The target is a NUDIX hydrolase from Sinorhizobium, or possibly one domain of it. The site is a surface where a helix meets neighbouring strands and loops, and the binder was a 112-residue nanobody.

Target sequence: MWGFYNRFYGKVVSLITVRPSYLARLAPHASSLMKGGAAQQIGAICYRTNEMGAVEVLLITTRDSGRWTIPKGWPIENLKPHQAAEREAWEEAGVAGKAKKRALGYFTYLKTLGDGQTTPSVVEVFSLKGDELHLEFPERGEREVAWLSPVEAARRVQEPELKGLLMRMLKEPLR

Starting nanobody: EVQLVESGGGLVQAGGSLRLSCVASGITFDDYSIAWYRQPPGNERDWVATISGGRTYYADSVKGRFTVSRDNAKNTLYLQMNSLEPEDTATYYCWDVYSRIWGQGTLVTVSS

Modelled complex:
Amino acid sequence: MWGFYNRFYGKVVSLITVRPSYLARLAPHASSLMKGGAAQQIGAICYRTNEMGAVEVLLITTRDSGRWTIPKGWPIENLKPHQAAEREAWEEAGVAGKAKKRALGYFTYLKTLGDGQTTPSVVEVFSLKGDELHLEFPERGEREVAWLSPVEAARRVQEPELKGLLMRMLKEPLR
Amino acid sequence: EVQLVESGGGLVQAGGSLRLSCVASGITFDDYSIAWYRQPPGNERDWVATISGGRTYYADSVKGRFTVSRDNAKNTLYLQMNSLEPEDTATYYCWDVYSRIWGQGTLVTVSS
């Protein structure tokens, strides 16, 4: 009996630790990234401070696959990037607030195009203080929305760079 | 200083039409950024319509009846409301995404 449990747990642990990595899926696109062929997008890490003084950040689900991510979209002609982040936060999640002008950082993900092909997308990310929550907004009901600790948010997203940006929110708003 | 001033509200019979205006000052309209909201009596503010990036967006409850438009020379956003129903009774606000400023609102009452 004991020997079967050990073999079972060992196999389960091995199966859990052996997955296709995000980096392995990104590697075929490295040439395109180096040539500047990646799509360019703008994203917002919306944050707030709860009554216990802890920082929370906002995640939403994608409409297509239900994967957890931050509000993001295409650049807008004649808008500064941080203003595009403000618009995406409101349109997708009902968060109205001010984004810092300086980007927090960048992350890359594989975007599925309408023809089923994938292309890398580089997302310029801005931190955005969530001063107001609008209960009604353009995309209400199209996505799940969750306010989470930075640690829990980082656990839910797949992109290593985005995990790092979310973890920085433990200190960034206080600086 | 950004200011938004709504006007054009009033009493109208069901089936009627009304055009609201929102005049902005202290900021030049871009082709985006300003939304119409409404607050029915005793209820929360509901999103109505947005003009953004040259496209228009509408809440399902007003699609086909309401049209949002803009006159950049006058720095004015319009809401044309047709086929009005008693359920459209509300105070109508414009809201600027970037300054996060609300107008003072204009009351629309639709009688049956």

Residues are numbered sequentially along each chain, without an antibody numbering scheme. Every structure here, and every gain, loss or tie in binding, is a computational estimate rather than a measurement.

The target's helix supplies Gln83, Glu86, Arg87, Trp90 and Glu91. Strands contribute Ala96 to Lys98, Glu132 and His134, and loops add Ile76 to Leu79 and Leu135 to Glu139. In the starting model, the nanobody's Ala35, Tyr37, Trp47, Thr50, Trp95 and Val97 packed against the target's Trp90, so framework residues shared the interface with all three CDR loops. Each round modified the best design so far and was compared with it.

Round 1 tried Thr50→Ile/Ser52→Ala/Gly53→Ser, and the predicted verdict on binding was strongly unfavorable. In CDR2, Thr50 had rested on the target's Trp90, Ser52 had hydrogen bonded to its Arg87, and Gly53 had grazed that arginine. The variant could not be placed reliably. Added bulk at 50 or the missing hydroxyl at 52 might have been responsible, but the substitutions could not be judged separately. The starting design stayed.

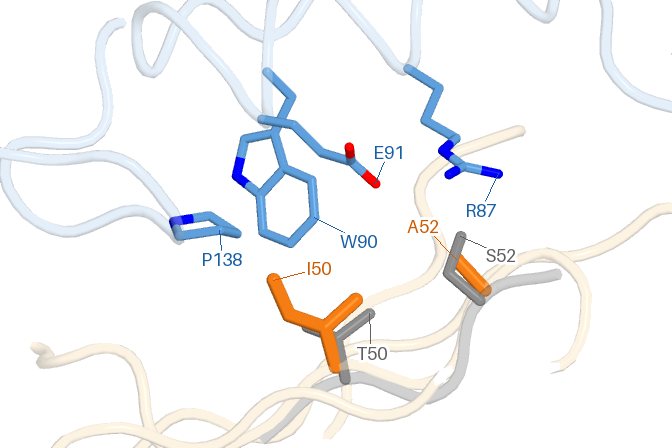
Thr50→Ile and Ser52→Ala, laid onto the earlier pose near the target's Arg87, Trp90, Glu91 and Pro138, with old side chains gray, new ones orange and target residues blue. These views use one predicted model apiece and draw its polar contacts as dashes; the text follows the consensus of the predictions, so the two can differ.

With Thr56→Asn in round 2, the binder's modelled hold on the target was essentially unchanged. Neither residue made lasting contact from this CDR2 position, so exchanging small polar side chains probably had little to act on. Thr56 was retained.

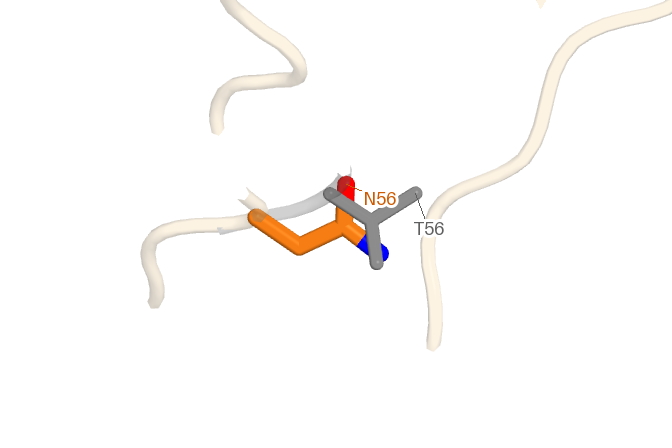
Thr56→Asn, with no target residue close enough to draw.

Under Arg100→Gln in round 3, predicted affinity fell sharply. This CDR3 arginine had lain against the target's strand at Ala96 and Gly97, and the glutamine variant had no dependable pose. Glutamine is shorter and uncharged, so it may have lacked the reach or the polar tip that suited this strand. Arg100 stayed.

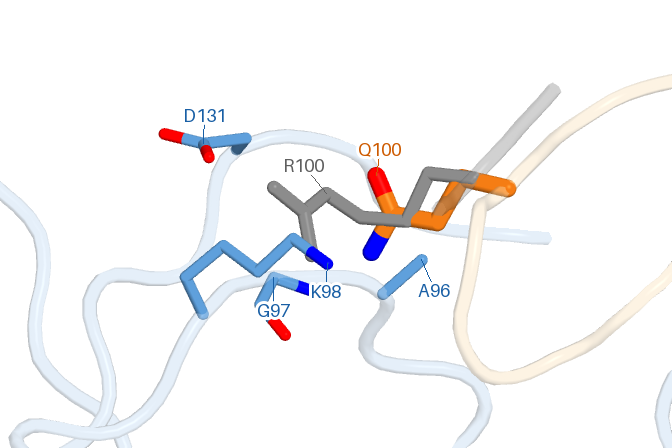
Arg100→Gln beside the target's Ala96, Gly97, Lys98 and Asp131.

Round 4 tested Thr50→Ala alone, and the computed outcome was positive for binding. Alanine still packed on the target's Trp90, despite being smaller. A methyl group may fit beside that broad ring more comfortably than a branched, partly polar side chain. The contacts did not themselves explain the gain, since the binder's Tyr37 and Trp47 stopped packing on Trp90 in this model, and Tyr37 lost a hydrogen bond to the backbone of the target's Glu136. Ala50 was carried forward.

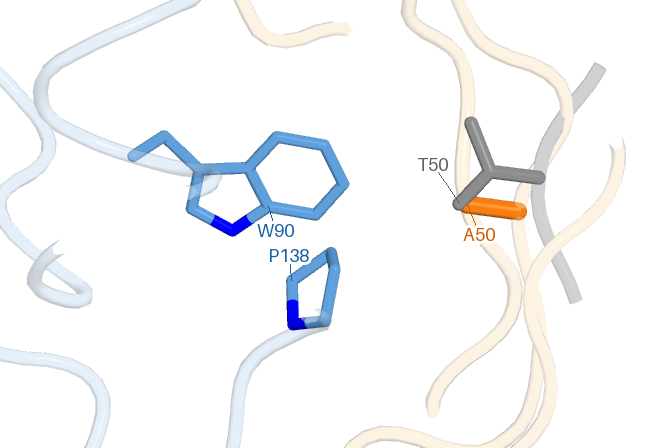
Thr50→Ala next to the target's Trp90 and Pro138.

For Ser33→His in round 5, the predicted verdict was heavily unfavorable. The small CDR1 serine had packed against the target's Arg87, and no convincing arrangement emerged with histidine. Its ring may have been awkward to accommodate beside the arginine. The substitution was dropped.

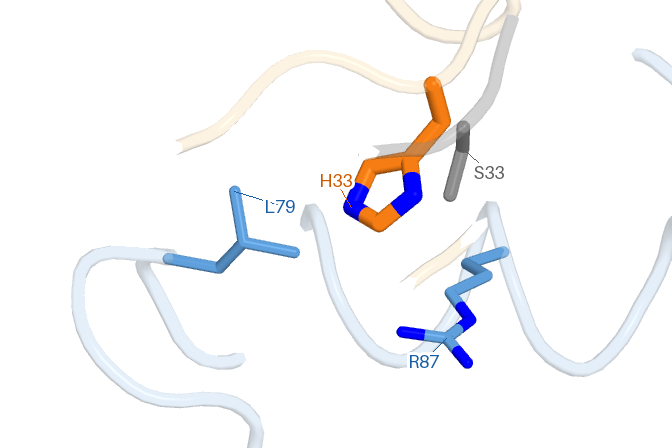
Ser33→His near the target's Leu79 and Arg87.

With Asp31→Asn/Gly54→Pro/Tyr98→Phe in round 6, the predicted hold tightened. In CDR1, Asp31 had only brushed the target's Leu79, whereas Asn31 packed on Ile76 and Leu79 and hydrogen bonded to the backbone of Glu77. In CDR3, Phe98 kept the tyrosine's contacts with the target's Leu79, Gln83 and Arg87 and added Glu86. Position 54 remained out of contact, while the binder's Tyr57 came to rest on the target's Glu91. A neutral amide can donate a hydrogen bond that aspartate cannot, which may have helped, but no single substitution could be credited. All three were kept.

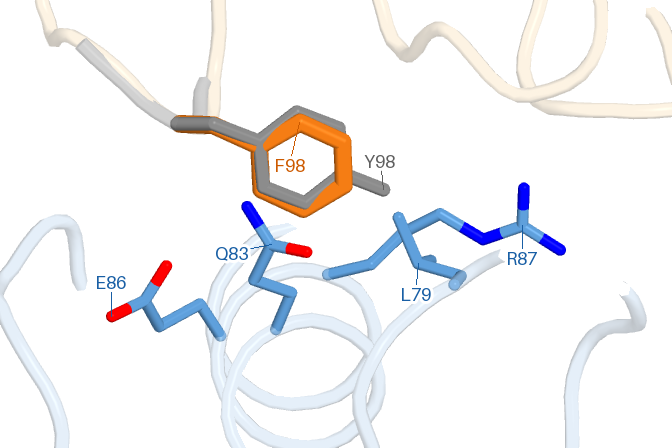
Tyr98→Phe among the target's Leu79, Gln83, Glu86 and Arg87.

Under Ser33→Asp in round 7, computed affinity dropped steeply. Aspartate kept the packing on the target's Arg87 and formed a salt bridge with it. However, the binder's Phe98 lost contact with that arginine, Arg100 lost a hydrogen bond it had been making to the backbone of the target's Gly97, and the binder's Asp46 came near the like-charged target Glu136. The salt bridge apparently did not repay the disturbance around it, and Ser33 remained.

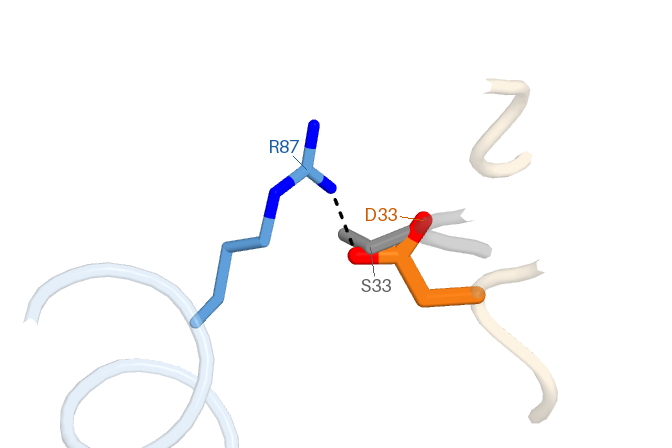
Ser33→Asp beside the target's Arg87.

Round 8, Phe29→Glu, was computed to be flat for binding. The CDR1 phenylalanine had no steady contact, and glutamate merely skimmed the target's Asn78, Leu79 and Gln83. The backbone of the binder's Ser52 gained a hydrogen bond to the target's Arg87, while Tyr37 stopped packing on the target's His134. Position 29 seemed too peripheral to matter much, and the substitution was not adopted.

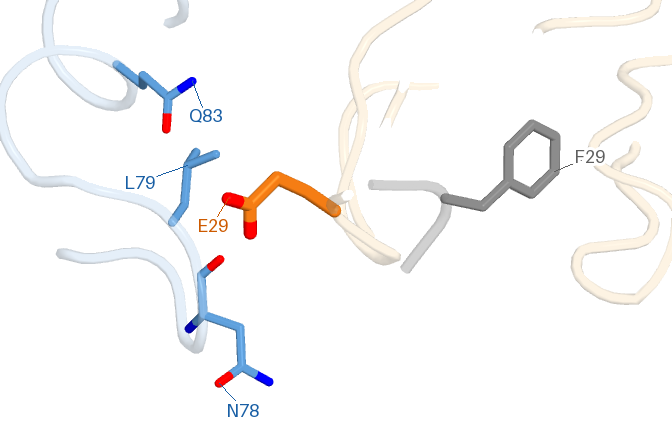
Phe29→Glu near the target's Asn78, Leu79 and Gln83, with the old binder laid onto the new pose.

Looking at Phe98→Asp in round 9, the predicted verdict was very unfavorable. The ring had spanned the target's Leu79, Gln83, Glu86 and Arg87, and aspartate replaced all that packing with a salt bridge to Arg87. The backbone of the binder's Asn31 also bonded to Arg87, but Ser52 lost its bond there and Tyr57 left the target's Glu91. An exposed charge pair competes with water, and was probably a poor trade for broad aromatic coverage. Phe98 stayed.

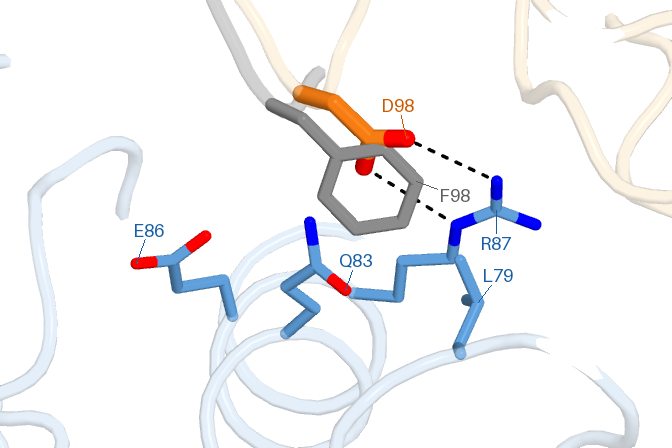
Phe98→Asp facing the target's Leu79, Gln83, Glu86 and Arg87.

With Asn31→Arg in round 10, the modelled hold loosened. Arginine packed on the target's Asn78 and Leu79 but gave up Ile76 and the hydrogen bond to the Glu77 backbone. It made no salt bridge with that glutamate. The loop seemed better matched by a short, neutral amide, so Asn31 was retained.

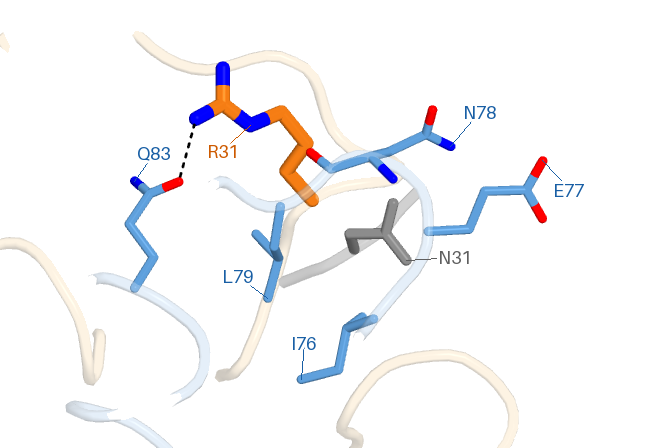
Asn31→Arg along the target's Ile76, Glu77, Asn78 and Leu79, with Gln83 nearby.

Under Gly53→Trp in round 11, predicted affinity went up. Glycine had scarcely reached the target's Arg87. Now the binder's backbone hydrogen bonded to it at both Trp53 and Ser52. The new ring made no evident packing contact, so the benefit may have come from replacing a flexible glycine and settling CDR2 into a shape that presented its backbone to the arginine. Trp53 joined the best design so far.

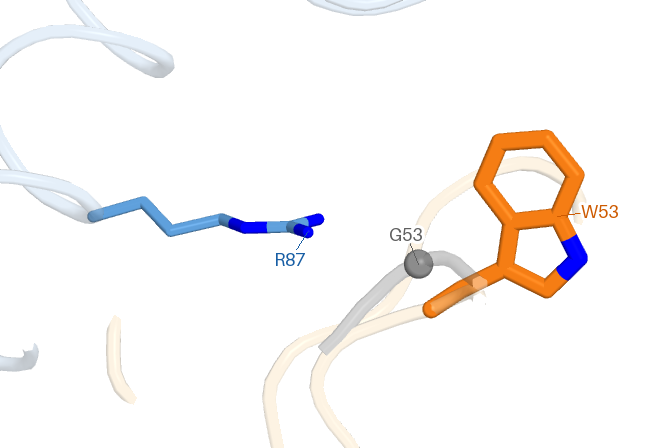
Gly53→Trp beside the target's Arg87.

Round 12 combined Trp95→Met/Phe98→Arg/Arg100→Leu, and the computed outcome was strongly negative for binding. Trp95 had packed on the target's Trp90, Ala96 and His134, and Phe98 had covered the helix. Arg100 had lain along the target's Ala96 to Lys98, bonding to the Gly97 backbone. No trustworthy pose survived this rewriting of CDR3. Losing both rings and the arginine's polar tip was a plausible cause, though the blame could not be divided. None was kept.

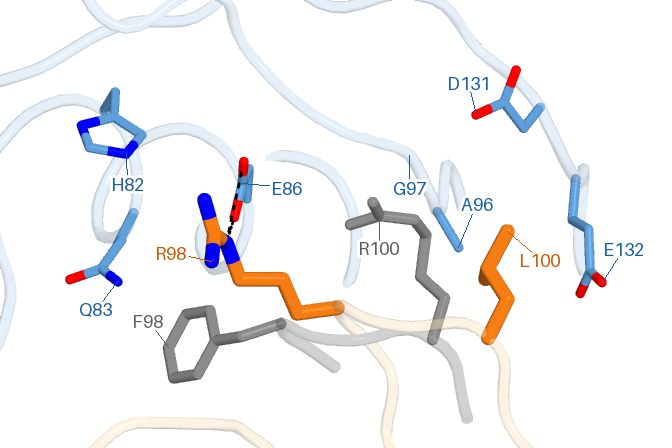
Phe98→Arg and Arg100→Leu near target residues including Gln83, Glu86, Ala96 and Gly97.

Round 13 returned to Ser33→His on the updated design, and the predicted verdict was unfavorable, though less severely than before. Serine now only grazed the target's Arg87 and Glu91. Histidine packed on its Leu79 and Arg87 and hydrogen bonded to Arg87, but the binder's Asp46 again approached the target's Glu136. As with aspartate, a larger residue may have shifted the binder unhelpfully despite better local contacts. Ser33 stayed.

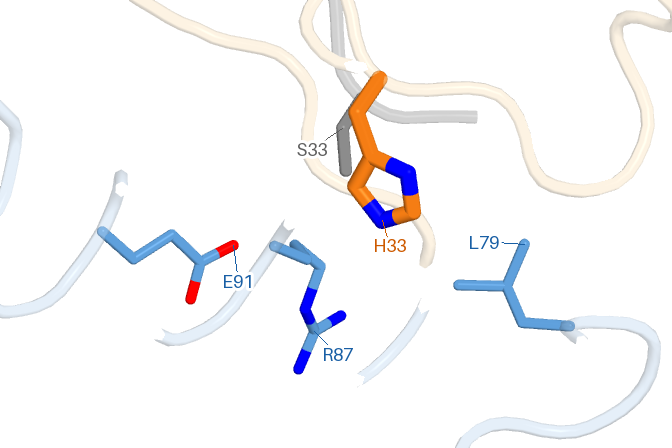
Ser33→His among the target's Leu79, Arg87 and Glu91.

With Val97→Phe in round 14, the predicted hold loosened greatly. The CDR3 valine had packed on the target's Trp90, and the variant found no reliable placement. Both side chains are hydrophobic, so the likely problem was fitting a ring into space suited to valine. Val97 was retained.

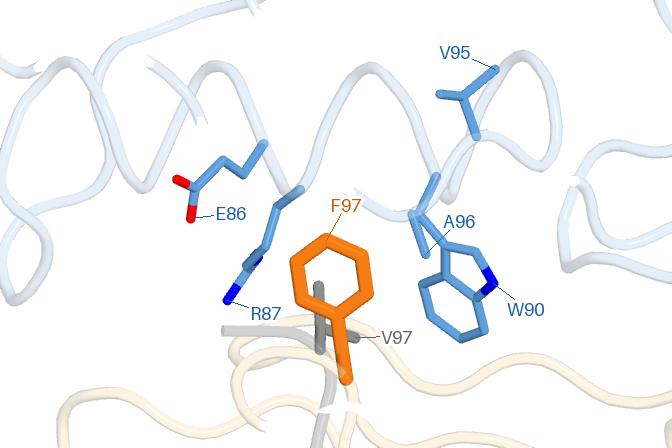
Val97→Phe near the target's Glu86, Arg87, Trp90, Val95 and Ala96.

Under Ser52→Ile in round 15, computed affinity went down substantially. Isoleucine preserved the backbone hydrogen bond and packing with the target's Arg87, and even reached Trp90. It could not, however, reproduce the serine's hydrogen bond to the target's Glu91. A nonpolar group in place of that carboxylate's partner was probably costly, and Ser52 remained.

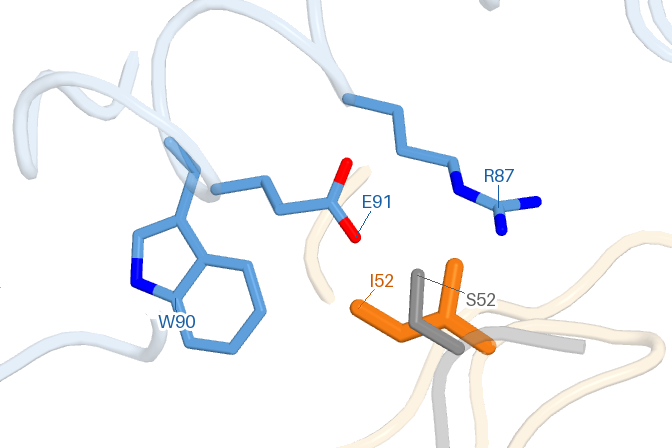
Ser52→Ile beside the target's Arg87, Trp90 and Glu91.

Round 16, Pro54→Tyr, came out about level in predicted binding. Proline had lightly touched the target's Arg87, and tyrosine had no steady partner. Elsewhere, the binder's Trp47 and Ala50 left the target's Trp90, and a backbone bond to Arg87 was lost at Ser52 and gained at Tyr32. The binder's Arg55 formed a salt bridge with the target's Glu142 but also neared its like-charged Arg63. These changes may have cancelled out, and Pro54 stayed.

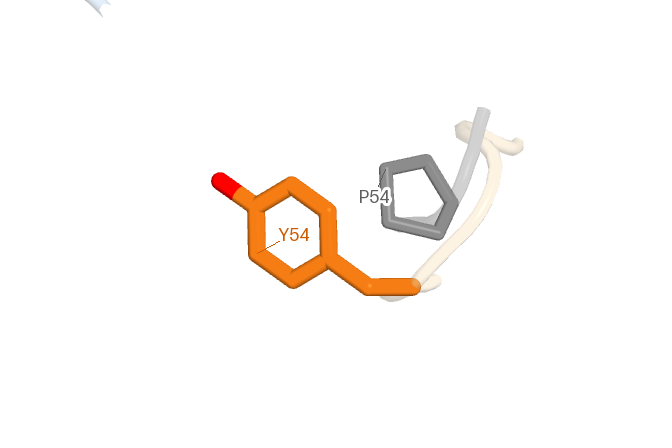
Pro54→Tyr, with the old binder laid onto the new pose and no target residue close enough to draw.

For Pro54→Phe in round 17, the predicted verdict was strongly unfavorable. Phenylalanine packed on the target's Arg25, outside the original site. The binder's Ser52 and Trp53 lost their backbone bonds to the target's Arg87, and Ser52 also lost its bond to Glu91. That disruption may account for the decline, but the contacts did not explain why the very similar tyrosine was tolerated. Pro54 was kept.

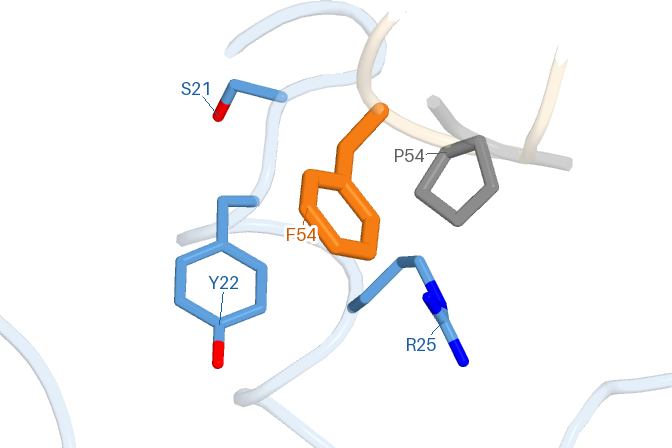
Pro54→Phe near the target's Ser21, Tyr22 and Arg25, with the old binder laid onto the new pose.

With Tyr32→Gln/Pro54→Gln/Val97→Glu in round 18, the modelled hold weakened drastically. Tyr32 and Pro54 had only brushed the target's Arg87, whereas Val97 had packed on its Trp90. The variant had no credible pose. A charge placed against the tryptophan was a natural suspect, but was never tested alone. The set was discarded.

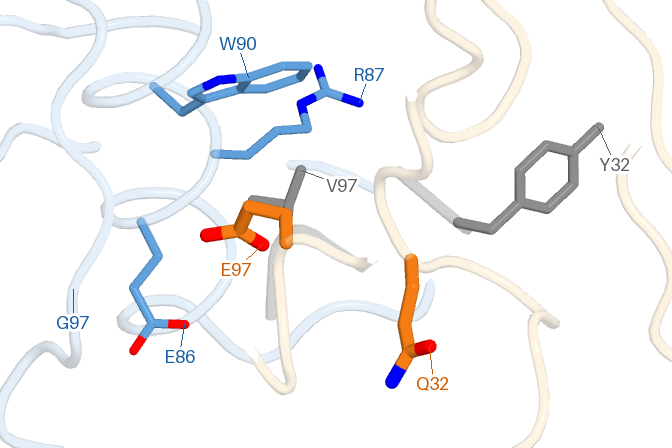
Val97→Glu and Tyr32→Gln, shown with the target's Glu86, Arg87, Trp90 and Gly97.

The best design overall came from round 11 and carried Asp31→Asn/Thr50→Ala/Gly53→Trp/Gly54→Pro/Tyr98→Phe. It was predicted to bind far better than the starting nanobody, with moderate confidence in the modelled interface.

Final nanobody: EVQLVESGGGLVQAGGSLRLSCVASGITFDNYSIAWYRQPPGNERDWVAAISWPRTYYADSVKGRFTVSRDNAKNTLYLQMNSLEPEDTATYYCWDVFSRIWGQGTLVTVSS

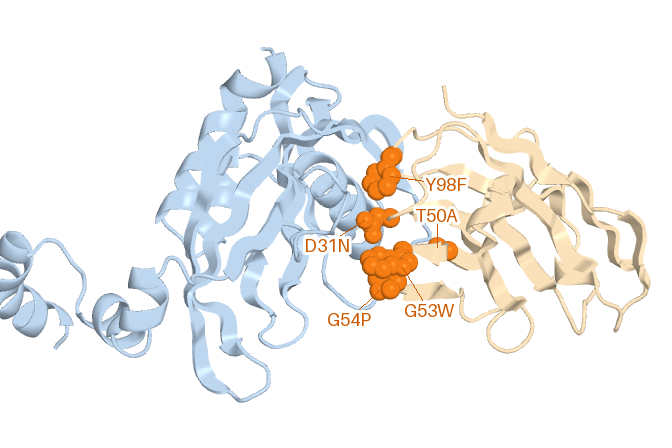
The whole final complex, with the target pale blue, the binder pale orange and side chains that differ from the start as orange spheres.

The predictions favor a binder that encloses the target's Trp90 without crowding it. Small nonpolar side chains served at binder positions 35, 50 and 97, alongside the aromatic Tyr37, Trp47 and Trp95. Of these, only 50 and 97 were varied alone. Tyr37 also hydrogen bonded to the target's Trp90 and His134, while Trp47 covered its Glu136 to Pro138.

Along the helix, the predictions favor an aromatic ring at binder position 98, a small serine at 33, a hydroxyl at 52 for the target's Glu91, and a CDR2 backbone able to bond to its Arg87, as seen with Trp53. At the edges, they favor a short neutral amide at 31 for the target's Ile76 to Leu79 loop, and arginine at 100 for its Ala96 to Lys98 strand. The substitutions tried at 29 and 56 made little difference, while 54 gave mixed results.

The predictions argue against enlarging 33 or 97, making 52 hydrophobic, or replacing the arginine at 100. They also argue against aspartate at 33 or 98, where a salt bridge to the target's Arg87 formed but packing was lost and computed binding was much weaker.